# Fitting an antibody Fv to a yeast TPR protein

How do you cover a protein surface where acidic, basic and nonpolar side chains sit close together? Burying a charge costs it its surrounding water, so a binder has to match the chemistry as well as the shape. That is the problem posed by this patch of helices and loops on the TPR repeat-containing protein associated with Hsp90, from Saccharomyces cerevisiae.

Target sequence: SQFEKQKEQGNSLFKQGLYREAVHCYDQLITAQPQNPVGYSNKAMALIKLGEYTQAIQMCQQGLRYTSTAEHVAIRSKLQYRLELAQGAVGSVQIPVVEVDELPEGYDRS

Starting Fv: VH: QVQLVQSGAEVKKPGASVKVSCKGSGYNIRLHWIHWVRQAPGQRLEWIGEILALVDSTKYNQKFKGRVTLTVDISASTAYMELSSLRSEDTAVYYCARPDYKTNSLIWGQGTLVTVSS VL: DVVMTQSPLSLPVTPGEPASISCRSSQSLVDSDGNNLLNWYLQKPGQSPQLLIYGASNRASGVPDRFSGSGSGTDFTLKISRVEAEDVGVYYCMQVYQISLTFGQGTKVEIK

This is the structural model for those sequences.
């Protein structure tokens, strides 16, 4: 589907370190499916890599709103962990943003 | 250091209600799911439900639907589980637990014994 | 709900000997990233559960290397290479695949 293609494109850009370009692709996911938490989760991770922590927090909070019907813990865990990372980074100038070994949610499919 | 400290043991009669508290420290209670789990004597652990204050989300095990209410007092950093219409089968140790999202594990409170006897 | 089945339910051991505990789930616990969402806990007498293994095979911080986990999908095993007196208690597997968490019946390990 077009959603899956854009997700895979964003994930590829993210792996190349092209985080602003990945955000653009993930914005398209949110526009296409505004109640799907995957776009918010992936965008939050790219924003964290860009150091845009306030926006990342907002994405995590929005994504969490759409996990109330989730049956599986994976997307919740990613959103919660990314929220913690972003909030910790806002509160400290010297706390390094620790890269976790995570791929964006739905790297293979949603 | 994340810690969850629960209220003390309670003895109740059938038909009463109990409200167990779970005070969190070392983290922001608003930002984390809190699970409630119980263990009757000699029985397996049983999930009761979960709550996240950040987005006002709750979910309950259908076995307890209608009898359990989960709340969070953010200013007191305390989660609460209230169980009504108590029966002798509700005699158990009740735990609160907070997920560790990196490992998908739980950080547990010390447990609260609730005894329901006539 | 995912049903978790442990065996054995009682496991008397002689100190220094190995122990093995099996856990089976009613459905696969593998997420879309290939992770097995299965944890092992030890509940020592009078204590709350403490994490031993997460993700089926990863030892939690501070857990001795005599504990190991293996398995995938629906079948999982916890092994203790040499049981020590401090290892007594009830061992539980727990699935964290679904939001409604479920646990195995527990395996009581005791010194015979």
């Amino acid at each position: 589907s077009q959603f899956e293609k854009q997700k895979e494109q964003g994930n590829s850009l993210f792996k190349q370190g092209l985080y602003r370009e990945a955000v653009h692709c993930y914005d398209q996911l949110i526009t296409a499916q505004p109640q799907n938490p995957v776009g918010y989760s992936n965008k939050a991770m790219a924003l964290i890599k860009l150091g845009e922590y306030t926006q990342a927090i907002q994405m995590c909070q929005q994504g969490l709103r759409y996990t109330s019907t989730a049956e599986h813990v994976a997307i919740r865990s990613k959103l919660q962990y990314r929220l913690e990372l972003a909030q910790g980074a806002v509160g400290s100038v010297q706390i390094p943003v620790v890269e976790v070994d995570e791929l964006p949610e739905g790297y293979d499919r949603s | 250091q994340v810690q969850l400290v629960q209220s003390g043991a309670e003895v109740k009669k059938p038909g009463a209600s109990v409200k167990v508290s779970c005070k969190g420290s070392g983290y922001n209670i608003r930002l984390h799911w809190i699970h409630w789990v119980r263990q009757a004597p000699g029985q397996r652990l049983e999930w009761i439900g979960e709550i996240l204050a950040l987005v006002d989300s709750t979910k309950y095990n259908q076995k307890f639907k209608g009898r359990v209410t989960l709340t969070v007092d953010i200013s007191a950093s305390t989660a609460y589980m209230e169980l009504s219409s108590l029966r002798s089968e509700d005699t158990a140790v009740y735990y609160c637990a907070r997920p560790d999202y990196k490992t998908n594990s739980l950080i547990w409170g010390q447990g609260t014994l609730v005894t329901v006897s006539s | 709900d995912v049903v978790m089945t442990q065996s054995p339910l009682s496991l008397p051991v002689t100190p220094g000997e190995p122990a093995s505990i099996s856990c089976r789930s009613s459905q696969s616990l593998v997420d879309s990233d290939g992770n097995n969402l299965l944890n092992w806990y030890l509940q020592k007498p009078g204590q709350s559960p403490q994490l031993l293994i997460y993700g089926a095979s990863n030892r939690a911080s501070g857990v001795p290397d005599r504990f190991s986990g293996s398995g995938s999908g629906t079948d999982f095993t916890l092994k203790i290479s040499r049981v020590e007196a401090e290892d007594v208690g009830v061992y539980y597997c727990m699935q964290v695949y679904q939001i409604s968490l479920t646990f195995g019946q527990g395996t009581k390990v005791e010194i015979k």

All structures and binding outcomes here come from computation, and none from measurement. Numbering runs sequentially along each chain, with no antibody scheme applied. Binder residues are marked VH or VL, and unmarked residues belong to the target. Each mutant is built on the baseline, meaning the best design so far, and compared with it.

## 1. VH His32Asn

With VH His32Asn, in CDR-H1, predicted affinity rises slightly. The histidine lies against the target's Glu84 and hydrogen-bonds to it, whereas asparagine only grazes Gln80 and Glu84. Meanwhile VH Tyr101 gains contact with Glu84, so the smaller residue may help by making room. This mutant becomes the baseline.

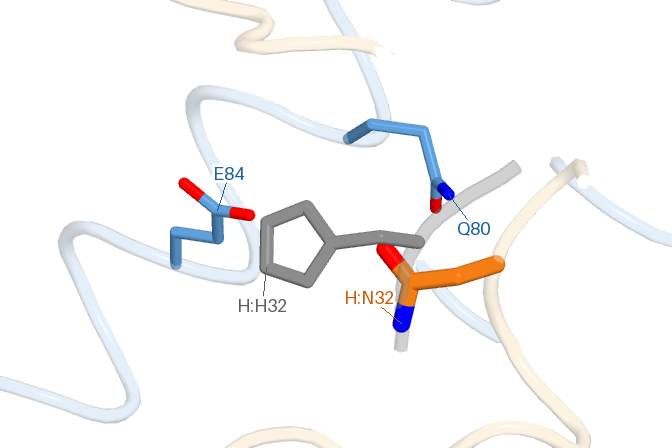
VH His32Asn near Gln80 and Glu84, with the old side chain gray, the new one orange and target residues blue. In every panel, a dashed line is a polar contact in that particular model; the text goes by what most predictions agree on, which may be fewer bonds.

## 2. VL Tyr97Phe

VL Tyr97Phe, in CDR-L3, leaves predicted affinity about level. Tyrosine rests on His72 and shares a backbone hydrogen bond with Val73, while phenylalanine merely brushes Val73. VH Tyr101 loses Glu84, but VH Asn28 and VH Arg30 gain hydrogen bonds to the target backbone at Val97 and Glu99, perhaps offsetting the losses. The baseline keeps tyrosine.

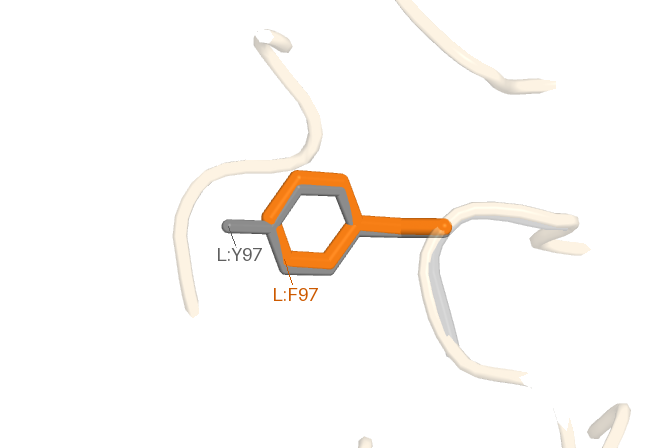
VL Tyr97Phe, with the old binder overlaid on the new pose and no target residue near enough to draw.

## 3. VL Ile99Ser

The CDR-L3 substitution VL Ile99Ser comes out roughly even in the prediction. Isoleucine contacts Glu71, His72 and Arg76, and its backbone bonds to that of Glu71. Serine hardly reaches Val73 and Arg76, and VL Tyr97 loses its hold on His72 and Val73. VL Ser32 gains a hydrogen bond to Glu105, though the contacts do not fully explain the tolerance. Isoleucine stays.

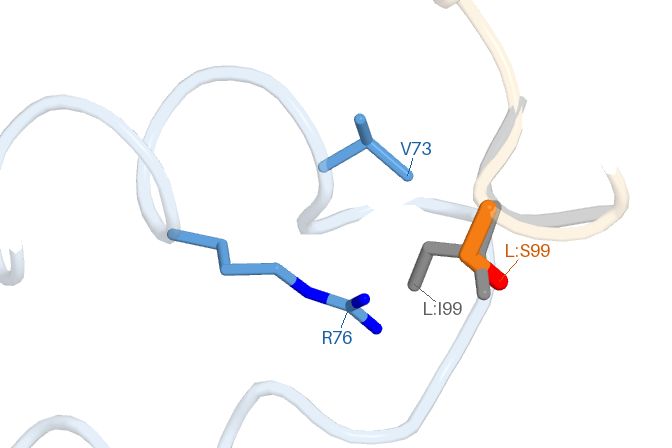
VL Ile99Ser beside Val73 and Arg76, with the old binder overlaid on the new pose.

## 4. VH Tyr101Ser

VH Tyr101Ser, in CDR-H3, is probably inferior by the score. Tyrosine spreads across Ser77, Gln80, Tyr81 and Glu84 and hydrogen-bonds to Gln80. Serine still touches Gln80 and Tyr81 and bonds to Glu84, but the backbone bond from VH Leu31 to Gln80 disappears. A small side chain plausibly covers this helix less well, and the substitution is not kept.

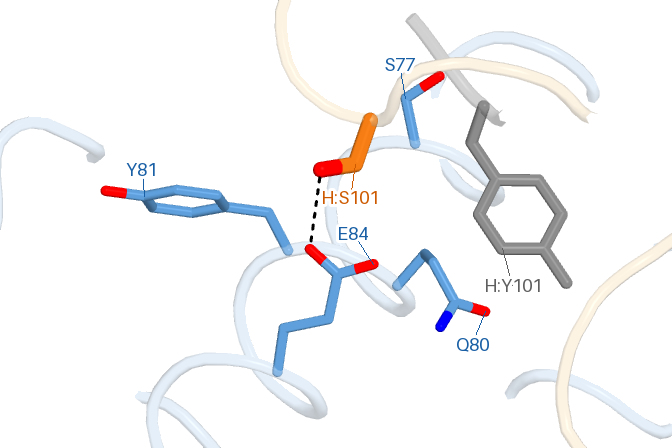
VH Tyr101Ser with Ser77, Gln80, Tyr81 and Glu84.

## 5. VH Tyr101Asn

At the same position, VH Tyr101Asn makes predicted affinity fall sharply. Asparagine retains contact with Ser77 and Tyr81 but gives up Gln80 and Glu84, and neighboring VH Lys102 comes off Tyr81. Both replacements suggest that a polar group alone cannot stand in for the ring, so tyrosine remains.

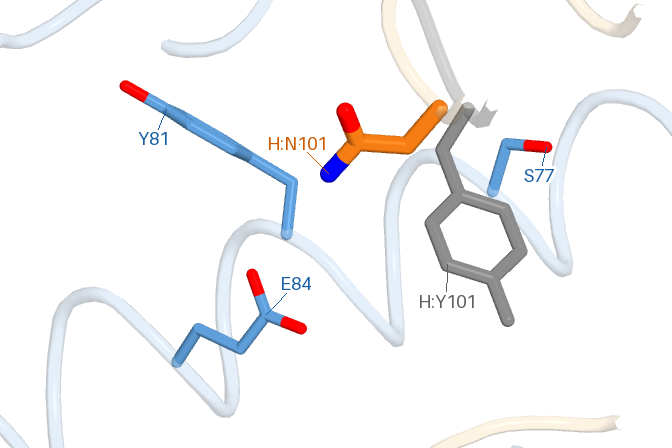
VH Tyr101Asn near Ser77, Tyr81 and Glu84, with the old binder superimposed on the new pose.

## 6. VH Val55Lys

VH Val55Lys, in CDR-H2, comes out far behind in the prediction. Valine sits against Arg65, while the lysine mutant yields no reliable complex from which to read contacts. A reasonable inference is that a positive charge is unwelcome beside that arginine. The baseline is unchanged.

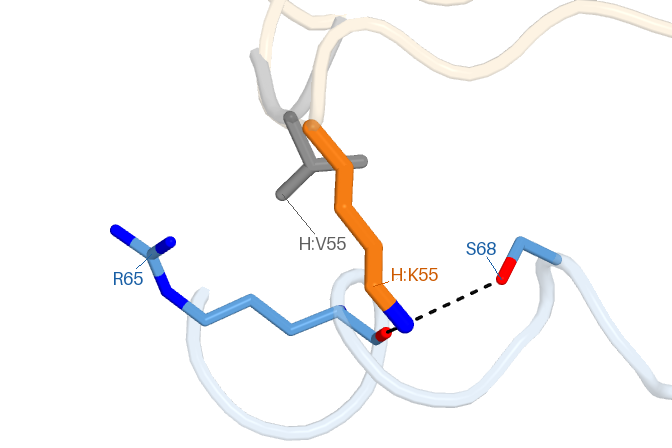
VH Val55Lys near Arg65 and Ser68, with the old binder overlaid on the new pose.

## 7. VL Ile99Asp

VL Ile99Asp is computed to be strongly unfavorable. Isoleucine lies along Glu71, His72 and Arg76, but with aspartate the Fv cannot be placed with confidence. Since serine is tolerated, lost bulk seems a less likely cause than a negative charge close to Glu71. The substitution is dropped.

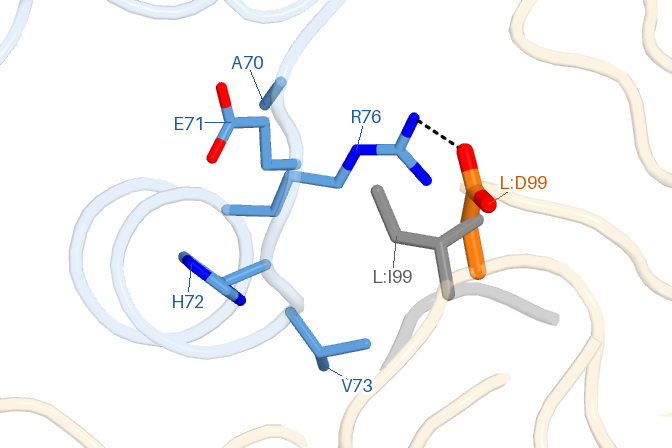
VL Ile99Asp among Ala70, Glu71, His72, Val73 and Arg76.

## 8. VH Glu50Gln

With VH Glu50Gln, in CDR-H2, predicted affinity falls steeply. Glutamate forms a salt bridge with Arg76, and the mutant has no trustworthy bound arrangement. Glutamine is nearly the same size but neutral, which points to the charge as the important feature. Glutamate is retained.

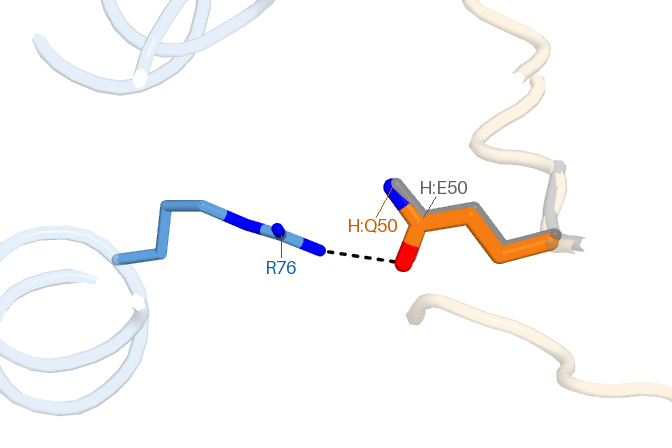
VH Glu50Gln beside Arg76, with the old binder superimposed on the new pose.

## 9. VH Trp33Glu

VH Trp33Glu, in CDR-H1, comes out ahead in the prediction. Tryptophan simply leans on Arg76. Glutamate preserves that contact while adding a salt bridge to it and a hydrogen bond to Gln80. VH Leu52 also meets Arg76, although VH Leu31 loses Leu83.

Arginine's guanidinium group can engage more than one carboxylate, so another acid alongside VH Glu50 likely suits it better than an aromatic ring does. This mutant is the new baseline.

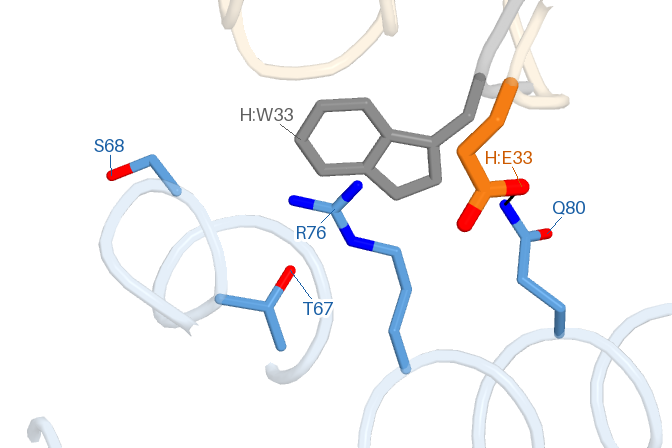
VH Trp33Glu with Thr67, Ser68, Arg76 and Gln80.

## 10. VH Asn32Ser

VH Asn32Ser is computed to be roughly neutral. In the current baseline the asparagine hydrogen-bonds to Gln80, which serine scarcely reaches. VH Leu31 picks up Gln61 and Leu83, while VH Glu33 fits less closely against Arg76 and VH Tyr101 leaves Ser77. These shifts may cancel out, and asparagine stays.

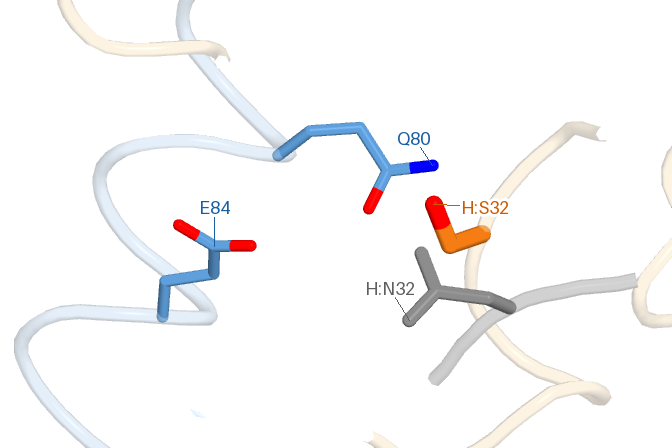
VH Asn32Ser near Gln80 and Glu84.

## 11. VL Ile99Asp

Made on the baseline that now carries VH Glu33, VL Ile99Asp is again far inferior by the score. Isoleucine here touches Glu71, His72 and Val73 and keeps its backbone bond to Glu71, whereas aspartate gives no dependable complex. Repulsion from Glu71 remains a plausible reading, and isoleucine is kept.

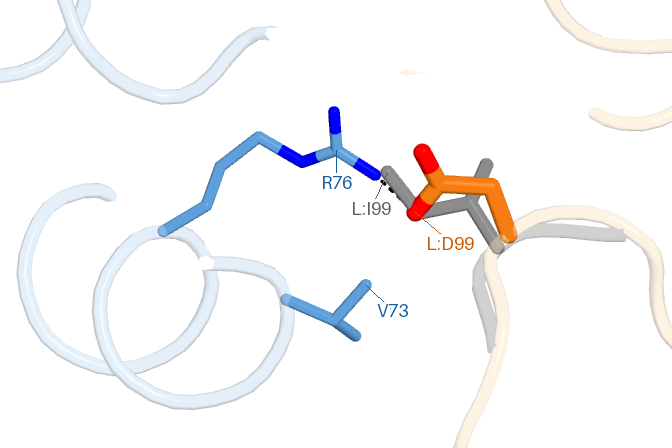
VL Ile99Asp near Val73 and Arg76, with the old binder overlaid on the new pose.

## 12. VH Asn104His

For VH Asn104His, in CDR-H3, predicted affinity falls. Histidine maintains asparagine's hydrogen bond to Ser77 and adds contact with Ala74. Despite some gains elsewhere, CDR-H2 loses packing: VH Leu52 leaves Arg76, VH Leu54 leaves Leu64 and VH Val55 leaves Arg65. The larger ring may shift the whole Fv at that loop's expense. The baseline stands.

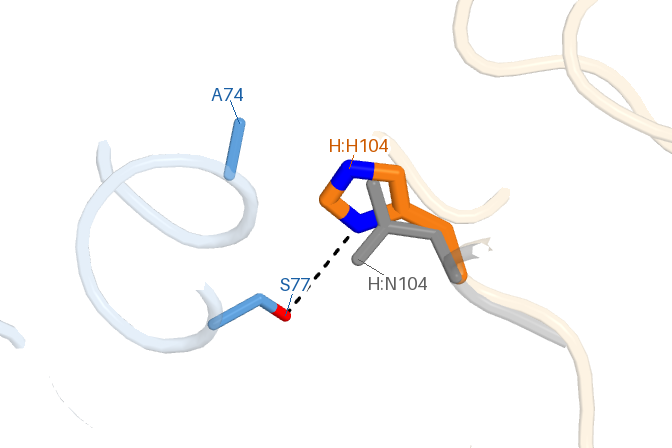
VH Asn104His beside Ala74 and Ser77, with the old binder superimposed on the new pose.

## 13. VH Val55Ile

VH Val55Ile is computed to be favorable. Valine contacts Leu64 and Arg65, and isoleucine holds both while extending to Ser68. Its extra carbon probably fills a little more space without introducing the charge that lysine brings. The substitution is carried forward.

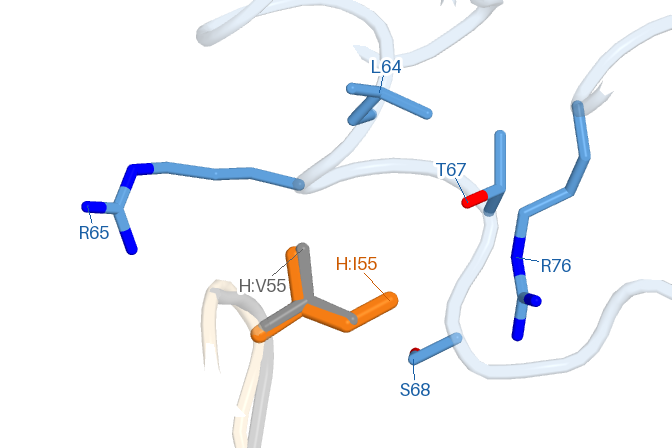
VH Val55Ile among Leu64, Arg65, Thr67, Ser68 and Arg76, with the old binder overlaid on the new pose.

## 14. VH Leu54Phe

Next door in CDR-H2, VH Leu54Phe about ties with the baseline in the prediction. Leucine touches Leu64, while phenylalanine spans Gln61, Leu64 and Arg65. The contacts do not explain why the wider footprint earns nothing. Leucine remains.

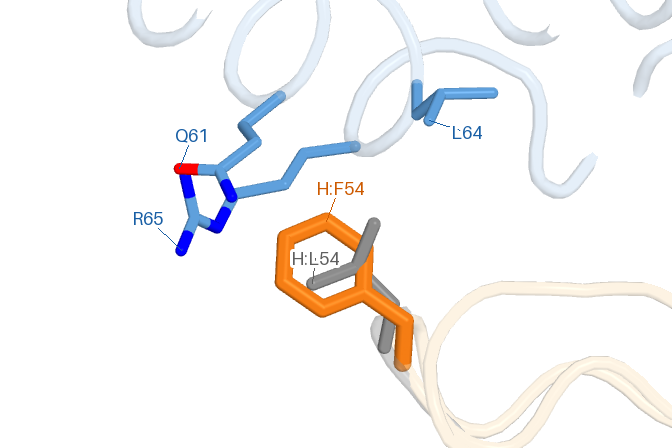
VH Leu54Phe with Gln61, Leu64 and Arg65.

## What the target wants from a binder

The best design combines VH His32Asn, VH Trp33Glu and VH Val55Ile. It comes out far ahead of the starting Fv in the prediction, with a confidently modelled interface.

Final Fv: VH: QVQLVQSGAEVKKPGASVKVSCKGSGYNIRLNEIHWVRQAPGQRLEWIGEILALIDSTKYNQKFKGRVTLTVDISASTAYMELSSLRSEDTAVYYCARPDYKTNSLIWGQGTLVTVSS VL: DVVMTQSPLSLPVTPGEPASISCRSSQSLVDSDGNNLLNWYLQKPGQSPQLLIYGASNRASGVPDRFSGSGSGTDFTLKISRVEAEDVGVYYCMQVYQISLTFGQGTKVEIK

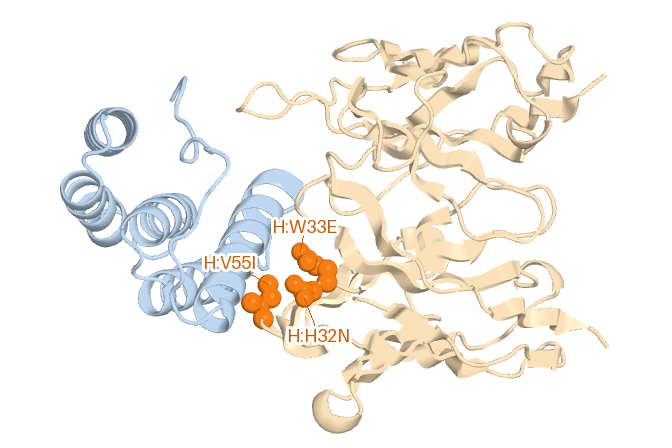
The final complex, with the target pale blue, the binder pale orange and the substituted side chains as orange spheres.

The predictions favor acidic side chains at VH 33 and VH 50, both paired with the target's Arg76. They also favor tyrosine at VH 101 to cover the helix from Ser77 to Glu84, and a branched nonpolar residue at VH 55 against Leu64 and Arg65, with isoleucine the best tried. Asparagine is preferred over histidine at VH 104 and, slightly, at VH 32, where serine does about as well. Salt bridges from VH Arg98 to Glu84 and from VL Asp33 to Lys78 also appear in the model, though no mutant tests them.

There is some latitude at VH 54 and VL 97, which accept phenylalanine, and at VL 99, which accepts serine. To preserve predicted affinity, avoid neutralizing VH Glu50, shrinking VH Tyr101 to a small polar residue, or setting like charges together, as with lysine at VH 55 near Arg65 or aspartate at VL 99 near Glu71.